Substitutions in a minibinder against an ATP cone domain-containing protein

The target is the ATP cone domain-containing protein from Candidatus Methylacidiphilum fumarolicum.

Target sequence: MMDHQQLFFSGFDYGLSNLSIVKRDGRVVPFDIGRIYAAVEKAFRAERKKSAGDNLSKEDLLAIEEITNRVAIKSAALANRGERLEVERIQDLVELTLMELGHHTVAKRYILYRAERGKARTIQNREGASIHMIDRRGNTVPLDLAWIHRMLMEACRGLEDRCLWRDLAEETVRGLYDNIKEEEILQAMILTARTWVEKEPAYTYVAARLMLSKIYQEALLIVPSIHETAAYHRAYFPIMCNTG

Starting binder sequence: EESLSEELIEEALEEFIEEQIKFFKYIIKRVKDPELKEFLERILRRLERILRRLRRRRRRRRR

Computed backbone of the complex, before any changes:
């Protein structure tokens, strides 16, 4: 059965934007498919001996997407049965899915990454959880890392072999501060991508896509929510990441 | 000088905006709901203004 639920990378964030996960420290945060993707990608890079700036093959990128989507589907199924989504369970699903699809050496790398990511996630989550942003309506809300990931994944759509949305997200987040405005976060994304054009020209299109998104947000004076703006854009306008 | 990357990004943005303007004009002709039509026209007017600004900046760079 094809993923008619229009899960991740199909242009809409159906069903998973309402899911929460329980972290090891007990905090409840939104489900973030981008973190799953990043963790699987790092395991593939470790197995392929490729640095964060190197390109992965199309076959590996498709595998990463398939694994990520299957984990997301399994996670949603667990939540539908009333089971609590805990980080350890999601990590177990990633390992299981890697084994099921025959990626055994990558699975070994994932176990190593899981240990390192657990340490890094504890540090990042504490910092991220303490930062608030000001949304377009003027409300102070927790920093929406899931939104940052989705924006950058979409800006890199079709360019994933050359443009590394996860690295953009990490660099963007490094520059954020408490009570930063949503517009300023988007500007930070644009500036980060712009910095990387000299080494990889495809970031020209990433930055331009983000600038176009900023233009749409400024034109929408009714201040729709971040998720409503993205869904509205895709429903009424062609996906700008795939138009050429 | 302005960086080469800024110039390249603005050229890509100009191309994207031109395509978006074509798409908005196409949709606006076919939309029946007056509230939706007015909303789309507001976006189109802003895109057209930005396109004119980008074209002026490109011309100044050639001087």
């Amino acid at each position: 059965m094809m993923d008619h639920q229009q899960l991740f990378f199909s242009g809409f964030d159906y069903g998973l934007s309402n899911l929460s996960i329980v972290k090891r420290d007990g905090r409840v945060v939104p489900f973030d498919i981008g973190r799953i993707y990043a963790a699987v990608e790092k395991a593939f890079r470790a197995e392929r001996k490729k640095s964060a700036g190197d390109n992965l093959s199309k076959e590996d990128l498709l595998a990463i997407e398939e694994i990520t989507n299957r984990v997301a589907i399994k996670s949603a199924a667990l939540a539908n049965r009333g089971e609590r989504l805990e980080v350890e369970r999601i990590q177990d699903l990633v390992e299981l899915t890697l084994m099921e699809l025959g990626h055994h050496t990558v699975a070994k790398r994932y176990i190593l990454y899981r240990a390192e990511r657990g340490k890094a996630r504890t540090i990042q989550n504490r910092e991220g959880a303490s930062i608030h942003m000001i949304d377009r309506r003027g409300n102070t809300v927790p920093l929406d890392l899931a939104w940052i990931h989705r924006m950058l994944m979409e800006a890199c759509r079709g360019l994933e072999d050359r443009c590394l949305w996860r690295d953009l997200a990490e660099e963007t987040v490094r520059g954020l501060y408490d009570n930063i405005k949503e517009e300023e976060i988007l500007q930070a994304m644009i500036l980060t991508a712009r910095t990387w054009v000299e080494k990889e020209p495809a970031y020209t299109y990433v930055a331009a896509r983000l600038m176009l998104s900023k233009i749409y947000q400024e034109a929408l004076l009714i201040v729709p929510s971040i998720h409503e703006t993205a869904a509205y854009h895709r429903a009424y306008f062609p996906i700008m990441c795939n138009t050429g | 000088e302005e960086s080469l990357s800024e110039e390249l990004i603005e050229e890509a943005l100009e191309e994207f905006i031109e395509e978006q303007i074509k798409f908005f004009k196409y949709i606006i002709k076919r939309v029946k709901d007056p509230e939706l039509k007015e909303f789309l026209e507001r976006i189109l007017r802003r895109l057209e203004r930005i396109l004119r600004r980008l074209r002026r900046r490109r011309r100044r760079r050639r001087r």

All structures and outcomes described here are computed predictions, and none comes from an experiment.

According to the prediction, the L8T+L13I+I43M+I50L mutant binds the target worse than the starting design, which remains the reference. In that design, L8 in the binder's first helix grazes target V197 and T204, while L13 lies against target M211, L212 and I215. In the binder's second helix, I43 meets target Y216 and I50 meets target I215. The mutant cannot be placed reliably on the target, so its contacts are unknown. Reshaping several nonpolar side chains at once may spoil the fit, but no single substitution can be blamed.

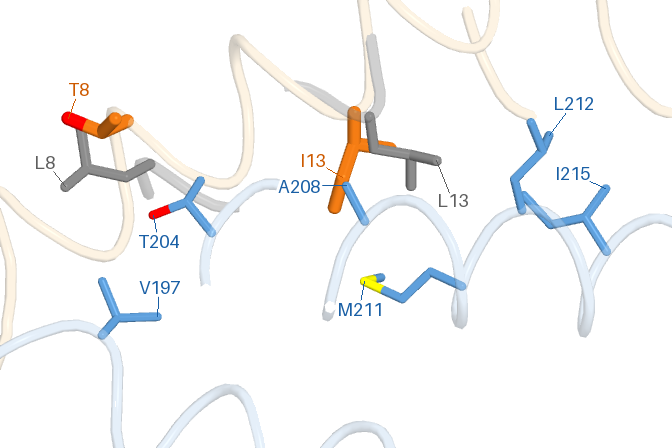
Binder L13I and L8T, laid onto the reference pose near target V197, T204, M211, L212 and I215, with old side chains in gray, new ones in orange and target residues in blue. Dashes in these pictures mark polar contacts in a single prediction; a bond that most other predictions lack is treated as absent in the text.

With Q20H, modelled binding drops, and the reference is kept. Binder Q20, in the first helix, rests against target L212 and Y216 and hydrogen bonds to Y216. Histidine can also form hydrogen bonds, but its ring is less flexible and may be harder to accommodate in this version of the binder. The mutant yields no dependable pose against which to check that idea.

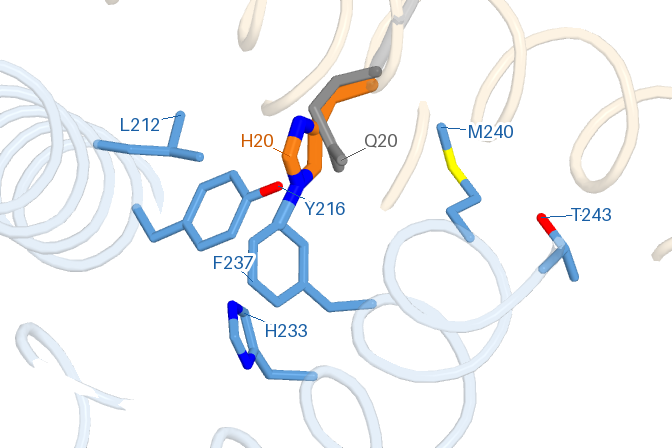
Binder Q20H near target L212, Y216, H233 and F237.

E35D is predicted to be roughly neutral for binding and is not retained. Binder position 35, in the second helix, makes no lasting contact with the target as either glutamate or aspartate. Shortening this side chain while keeping its charge presumably leaves the interface undisturbed.

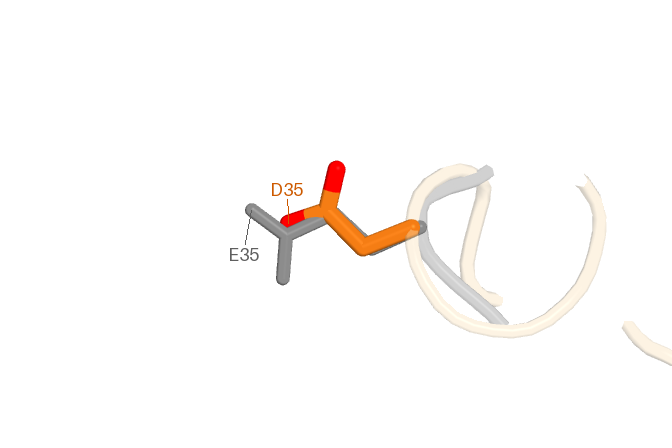
Binder E35D, with no target residue close enough to be drawn.

Swapping in F24W is expected to give a stronger binder, and this mutant becomes the reference. Binder F24, in the first helix, lies against target Y216, whereas W24 hydrogen bonds to Y216 and packs against target Y232. The pose shifts, and binder F39 gains a contact with target S225. Tryptophan offers a larger aromatic surface and a ring NH that phenylalanine lacks, a combination that plausibly suits these tyrosines.

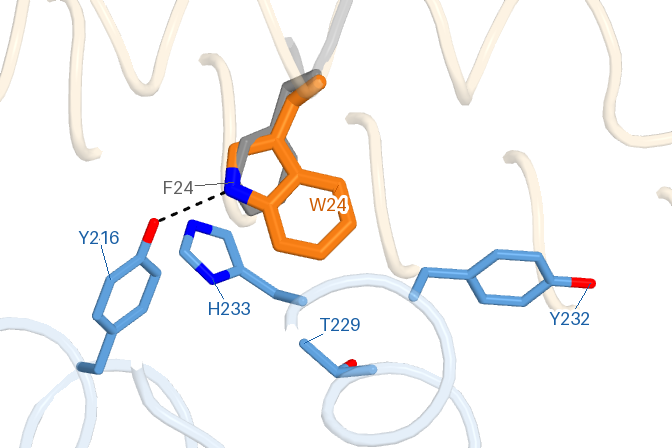
Binder F24W near target Y216, T229, Y232 and H233, with the old binder laid onto the new pose.

The F16L mutant is predicted to bind better than the reference and takes its place. Binder F16, in the first helix, contacts target Y205, A208 and R209, while L16 keeps A208 and R209 but gives up Y205. The pose moves again, and binder F39 leaves target S225. Lost contacts do not by themselves explain an improvement, although the smaller leucine may let the helix settle more comfortably against the target.

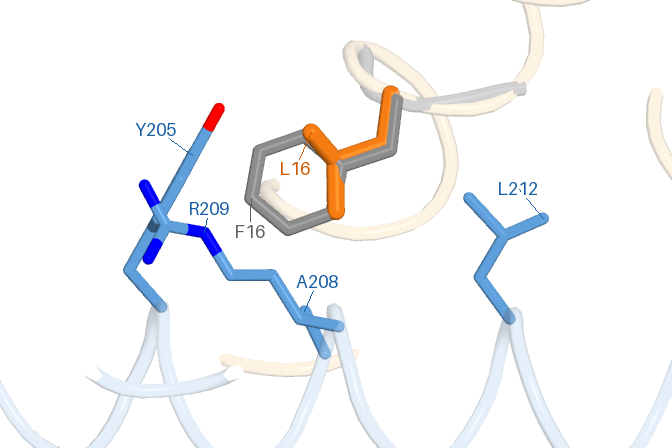
Binder F16L near target Y205, A208, R209 and L212, with the old binder laid onto the new pose.

With R46Y, computed binding rises, and the substitution joins F24W and F16L in the reference. Binder R46, in the second helix, forms a salt bridge with target E218 and touches target A219. Y46 replaces the salt bridge with a hydrogen bond and lies across target I215, E218, A219 and I222. As the pose adjusts, binder R42 reaches target V223, and binder I43 reaches target A219 and V223. Tyrosine seems well matched to this patch because its ring can cover nonpolar surface while its hydroxyl offers the glutamate a polar partner.

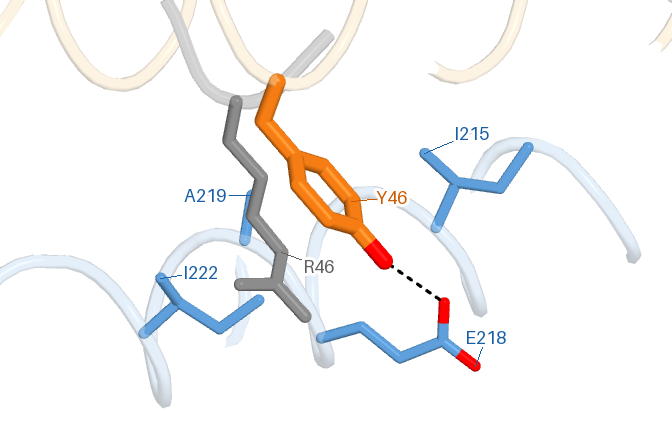
Binder R46Y near target I215, E218, A219 and I222.

K22R is likely neutral for binding, by the model's estimate, and the reference stands. Neither lysine nor arginine at this position in the binder's first helix engages the target steadily, and the positive charge is conserved.

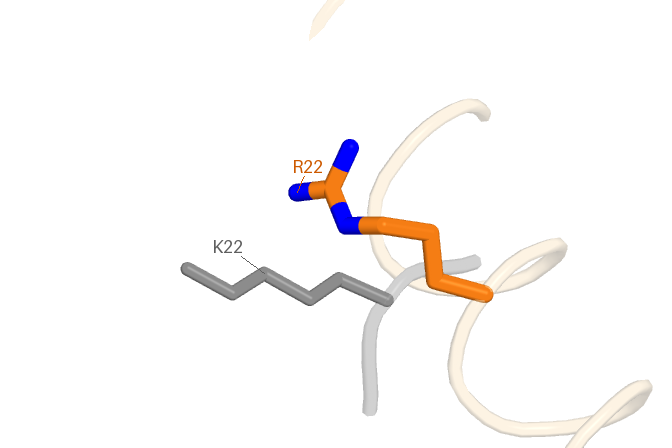
Binder K22R, with no target residue near enough to show.

Introducing A12K+L13V+L16F+R49L is expected to leave a far weaker binder, and the set is discarded. In the binder's first helix, K12 keeps the alanine's contact with target Y205 and adds target A208. Binder V13 touches target A208 and M211 but loses the leucine's hold on target L212 and I215, while binder F16 regains target Y205. Position 49, in the binder's second helix, has no stable contact before or after. Elsewhere, binder Q20 gains target M240 and binder I43 loses target V223. The short reach of valine and the reversal of the favorable F16L are both plausible causes, but this mutant does not separate them from the other changes.

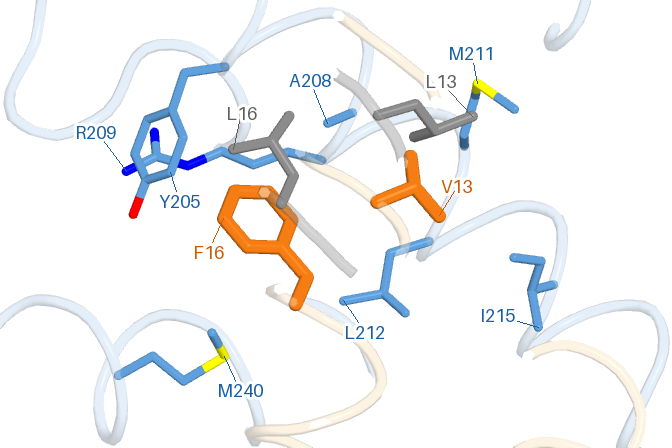
Binder L16F and L13V near target Y205, A208, R209, M211, L212 and I215.

According to the prediction, the A12Y+L16F+F39Y+I50V mutant binds worse than the reference, which is unchanged. Binder Y12 adds target T204 to the existing Y205 contact, and binder F16 again reaches Y205. In the binder's second helix, F39 lies against target L220 and V223, whereas Y39 exchanges L220 for target I226. Binder V50 still touches target I215, and binder L8 and I17 pick up packing with target T204 and I215, respectively. The added contacts evidently do not ensure a better result. Restoring F16 or leaving target L220 may contribute, though neither effect is isolated here.

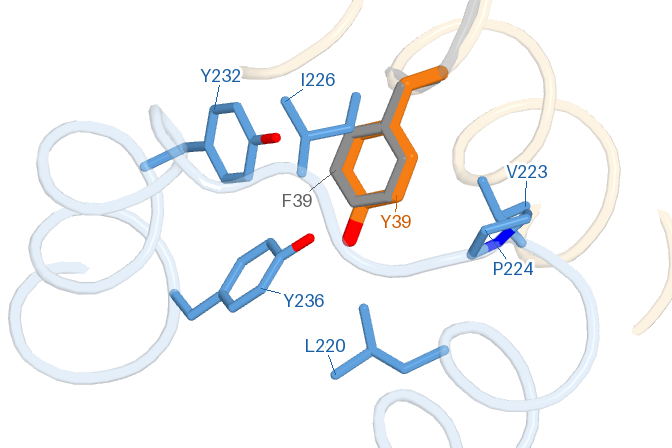
Binder F39Y near target L220, V223, P224 and I226, with the old binder laid onto the new pose.

With L36V, modelled binding holds about steady, and leucine is kept. Binder L36, in the second helix, rests on target Y232, which the shorter valine only brushes. That contact therefore appears to contribute little.

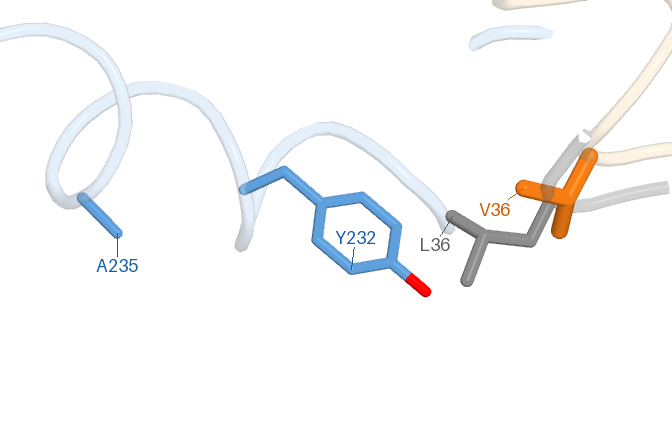
Binder L36V near target Y232 and A235.

E35D, now made in the current reference, is again predicted to be about neutral and is left out. As before, neither acidic side chain at binder position 35 holds a persistent contact with the target.

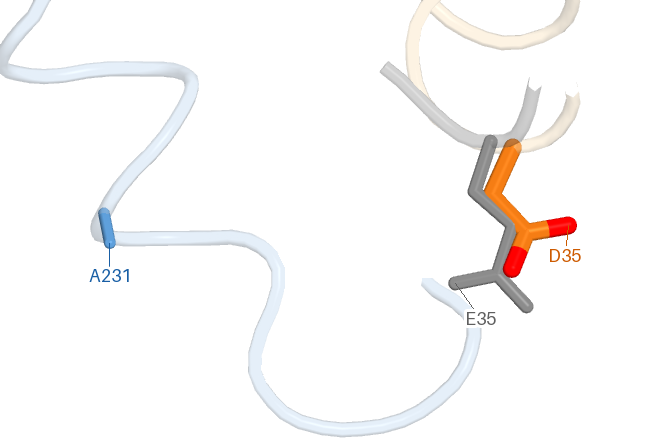
Binder E35D near target A231.

Swapping in I17L+Q20H+E41K+R42F is expected to strengthen binding, and all four substitutions enter the reference. In the binder's first helix, I17 only skims target L212 and I215, whereas L17 packs against L212. Binder H20 preserves the glutamine's contacts with target L212 and Y216, including the hydrogen bond to Y216, and adds target C241. In the binder's second helix, position 41 stays free of steady contacts despite its charge reversal, while F42 covers target I222, V223 and P224, where arginine meets only V223. Binder L36 loses target Y232, and binder I43 loses target A219 and V223. Improved nonpolar packing is a reasonable explanation, but the credit belongs to the group. Because Q20H alone is unfavorable in the starting design, histidine may depend on its new surroundings, or the other substitutions may outweigh its cost.

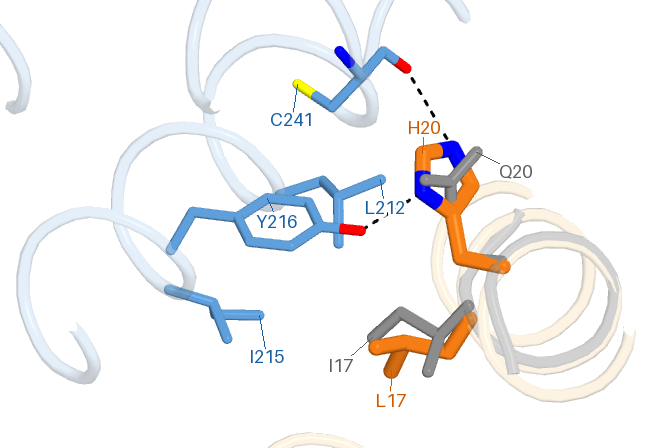
Binder Q20H and I17L near target L212, I215, Y216 and C241, with the old binder laid onto the new pose.

In this background, the L36V mutant is predicted to bind much as the reference does, and it is not adopted. Binder L36 now contacts target H233, while V36 contacts target Y232. The change of partner has little effect, which again suggests a tolerant position.

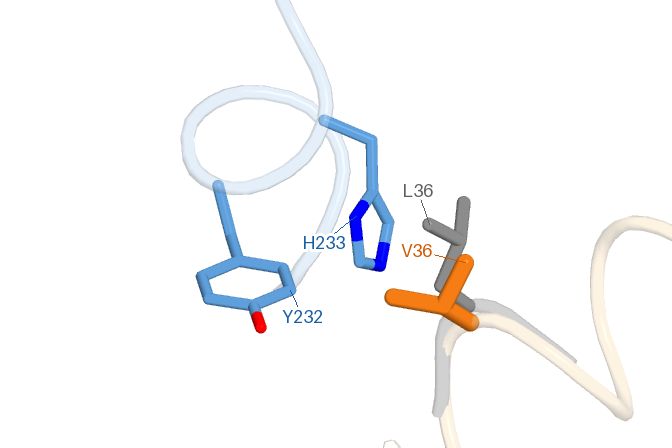
Binder L36V near target Y232 and H233, with the old binder laid onto the new pose.

With I43M, computed binding drops sharply, and isoleucine stays. Binder M43 keeps the isoleucine's contact with target Y216 and adds target A219, and binder W24 gains packing against Y216. However, binder Y46 loses both its hydrogen bond and its packing with target E218. The longer, more flexible methionine may unsettle the tyrosine one helical turn away, an arrangement that the compact, branched isoleucine appears to support.

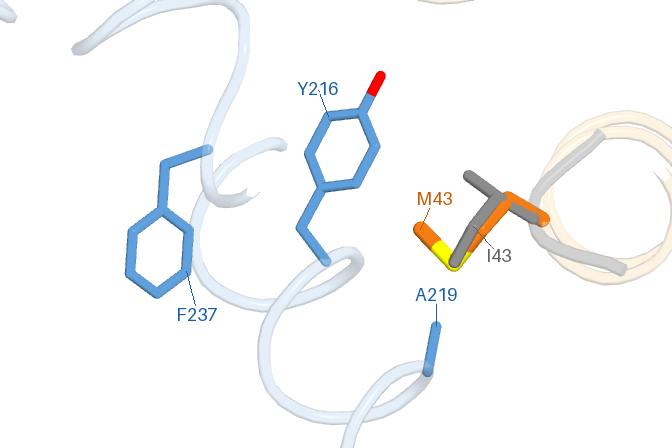
Binder I43M near target Y216, A219 and F237.

W24F is predicted to be detrimental to binding, so the reference retains tryptophan. Binder W24 here hydrogen bonds to target Y216 and lies against target F237. F24 gives up both interactions and simply packs against Y216. Binder F39 gains target Y232, while binder Y46 loses its packing with target E218. This reversal agrees with the earlier F24W result and supports the inference that the size of tryptophan, its hydrogen bond or both matter here.

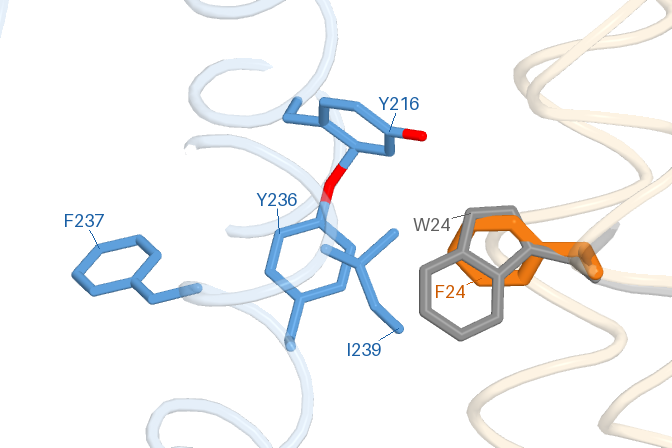
Binder W24F near target Y216, Y236, F237 and I239.

The best design overall carries F16L+I17L+Q20H+F24W+E41K+R42F+R46Y. It is predicted to bind far better than the starting design, and its interface is modelled with confidence.

Final binder sequence: EESLSEELIEEALEELLEEHIKFWKYIIKRVKDPELKEFLKFILRYLERILRRLRRRRRRRRR

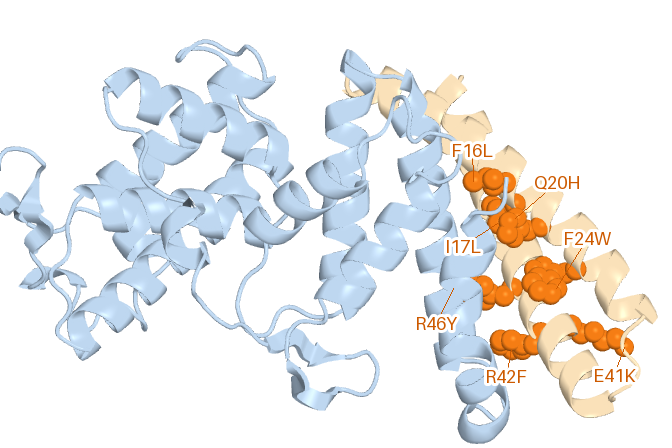
The whole final complex, with the target in pale blue, the binder in pale orange and side chains that differ from the start as orange spheres.

Taken together, the predictions favor a binder that covers the target's largely nonpolar surface from A208 to P224 and offers hydrogen bonds to target Y216 and E218. The clearest preferences, each supported by a single substitution, are for leucine over phenylalanine at binder position 16, tryptophan over phenylalanine at 24, isoleucine over methionine at 43 and tyrosine over arginine at 46. Binder L17, H20 and F42 contact the target but are supported only as a group with K41.

The modelled interface also rests on nonpolar binder residues I9, A12, L13, F39, L47 and I50, and on salt bridges from binder E2 and E6 to target R194, although none of these is tested alone. Conservative substitutions at binder positions 22, 35 and 36 make little difference. The predictions disfavor I43M, phenylalanine at binder position 16 or 24, Q20H alone in the starting design, and the tested combinations that replace binder L13 or I50. Overall, they favor side chains that fit while preserving the hydrogen bonds to target Y216 and E218 over those that merely touch more of the target.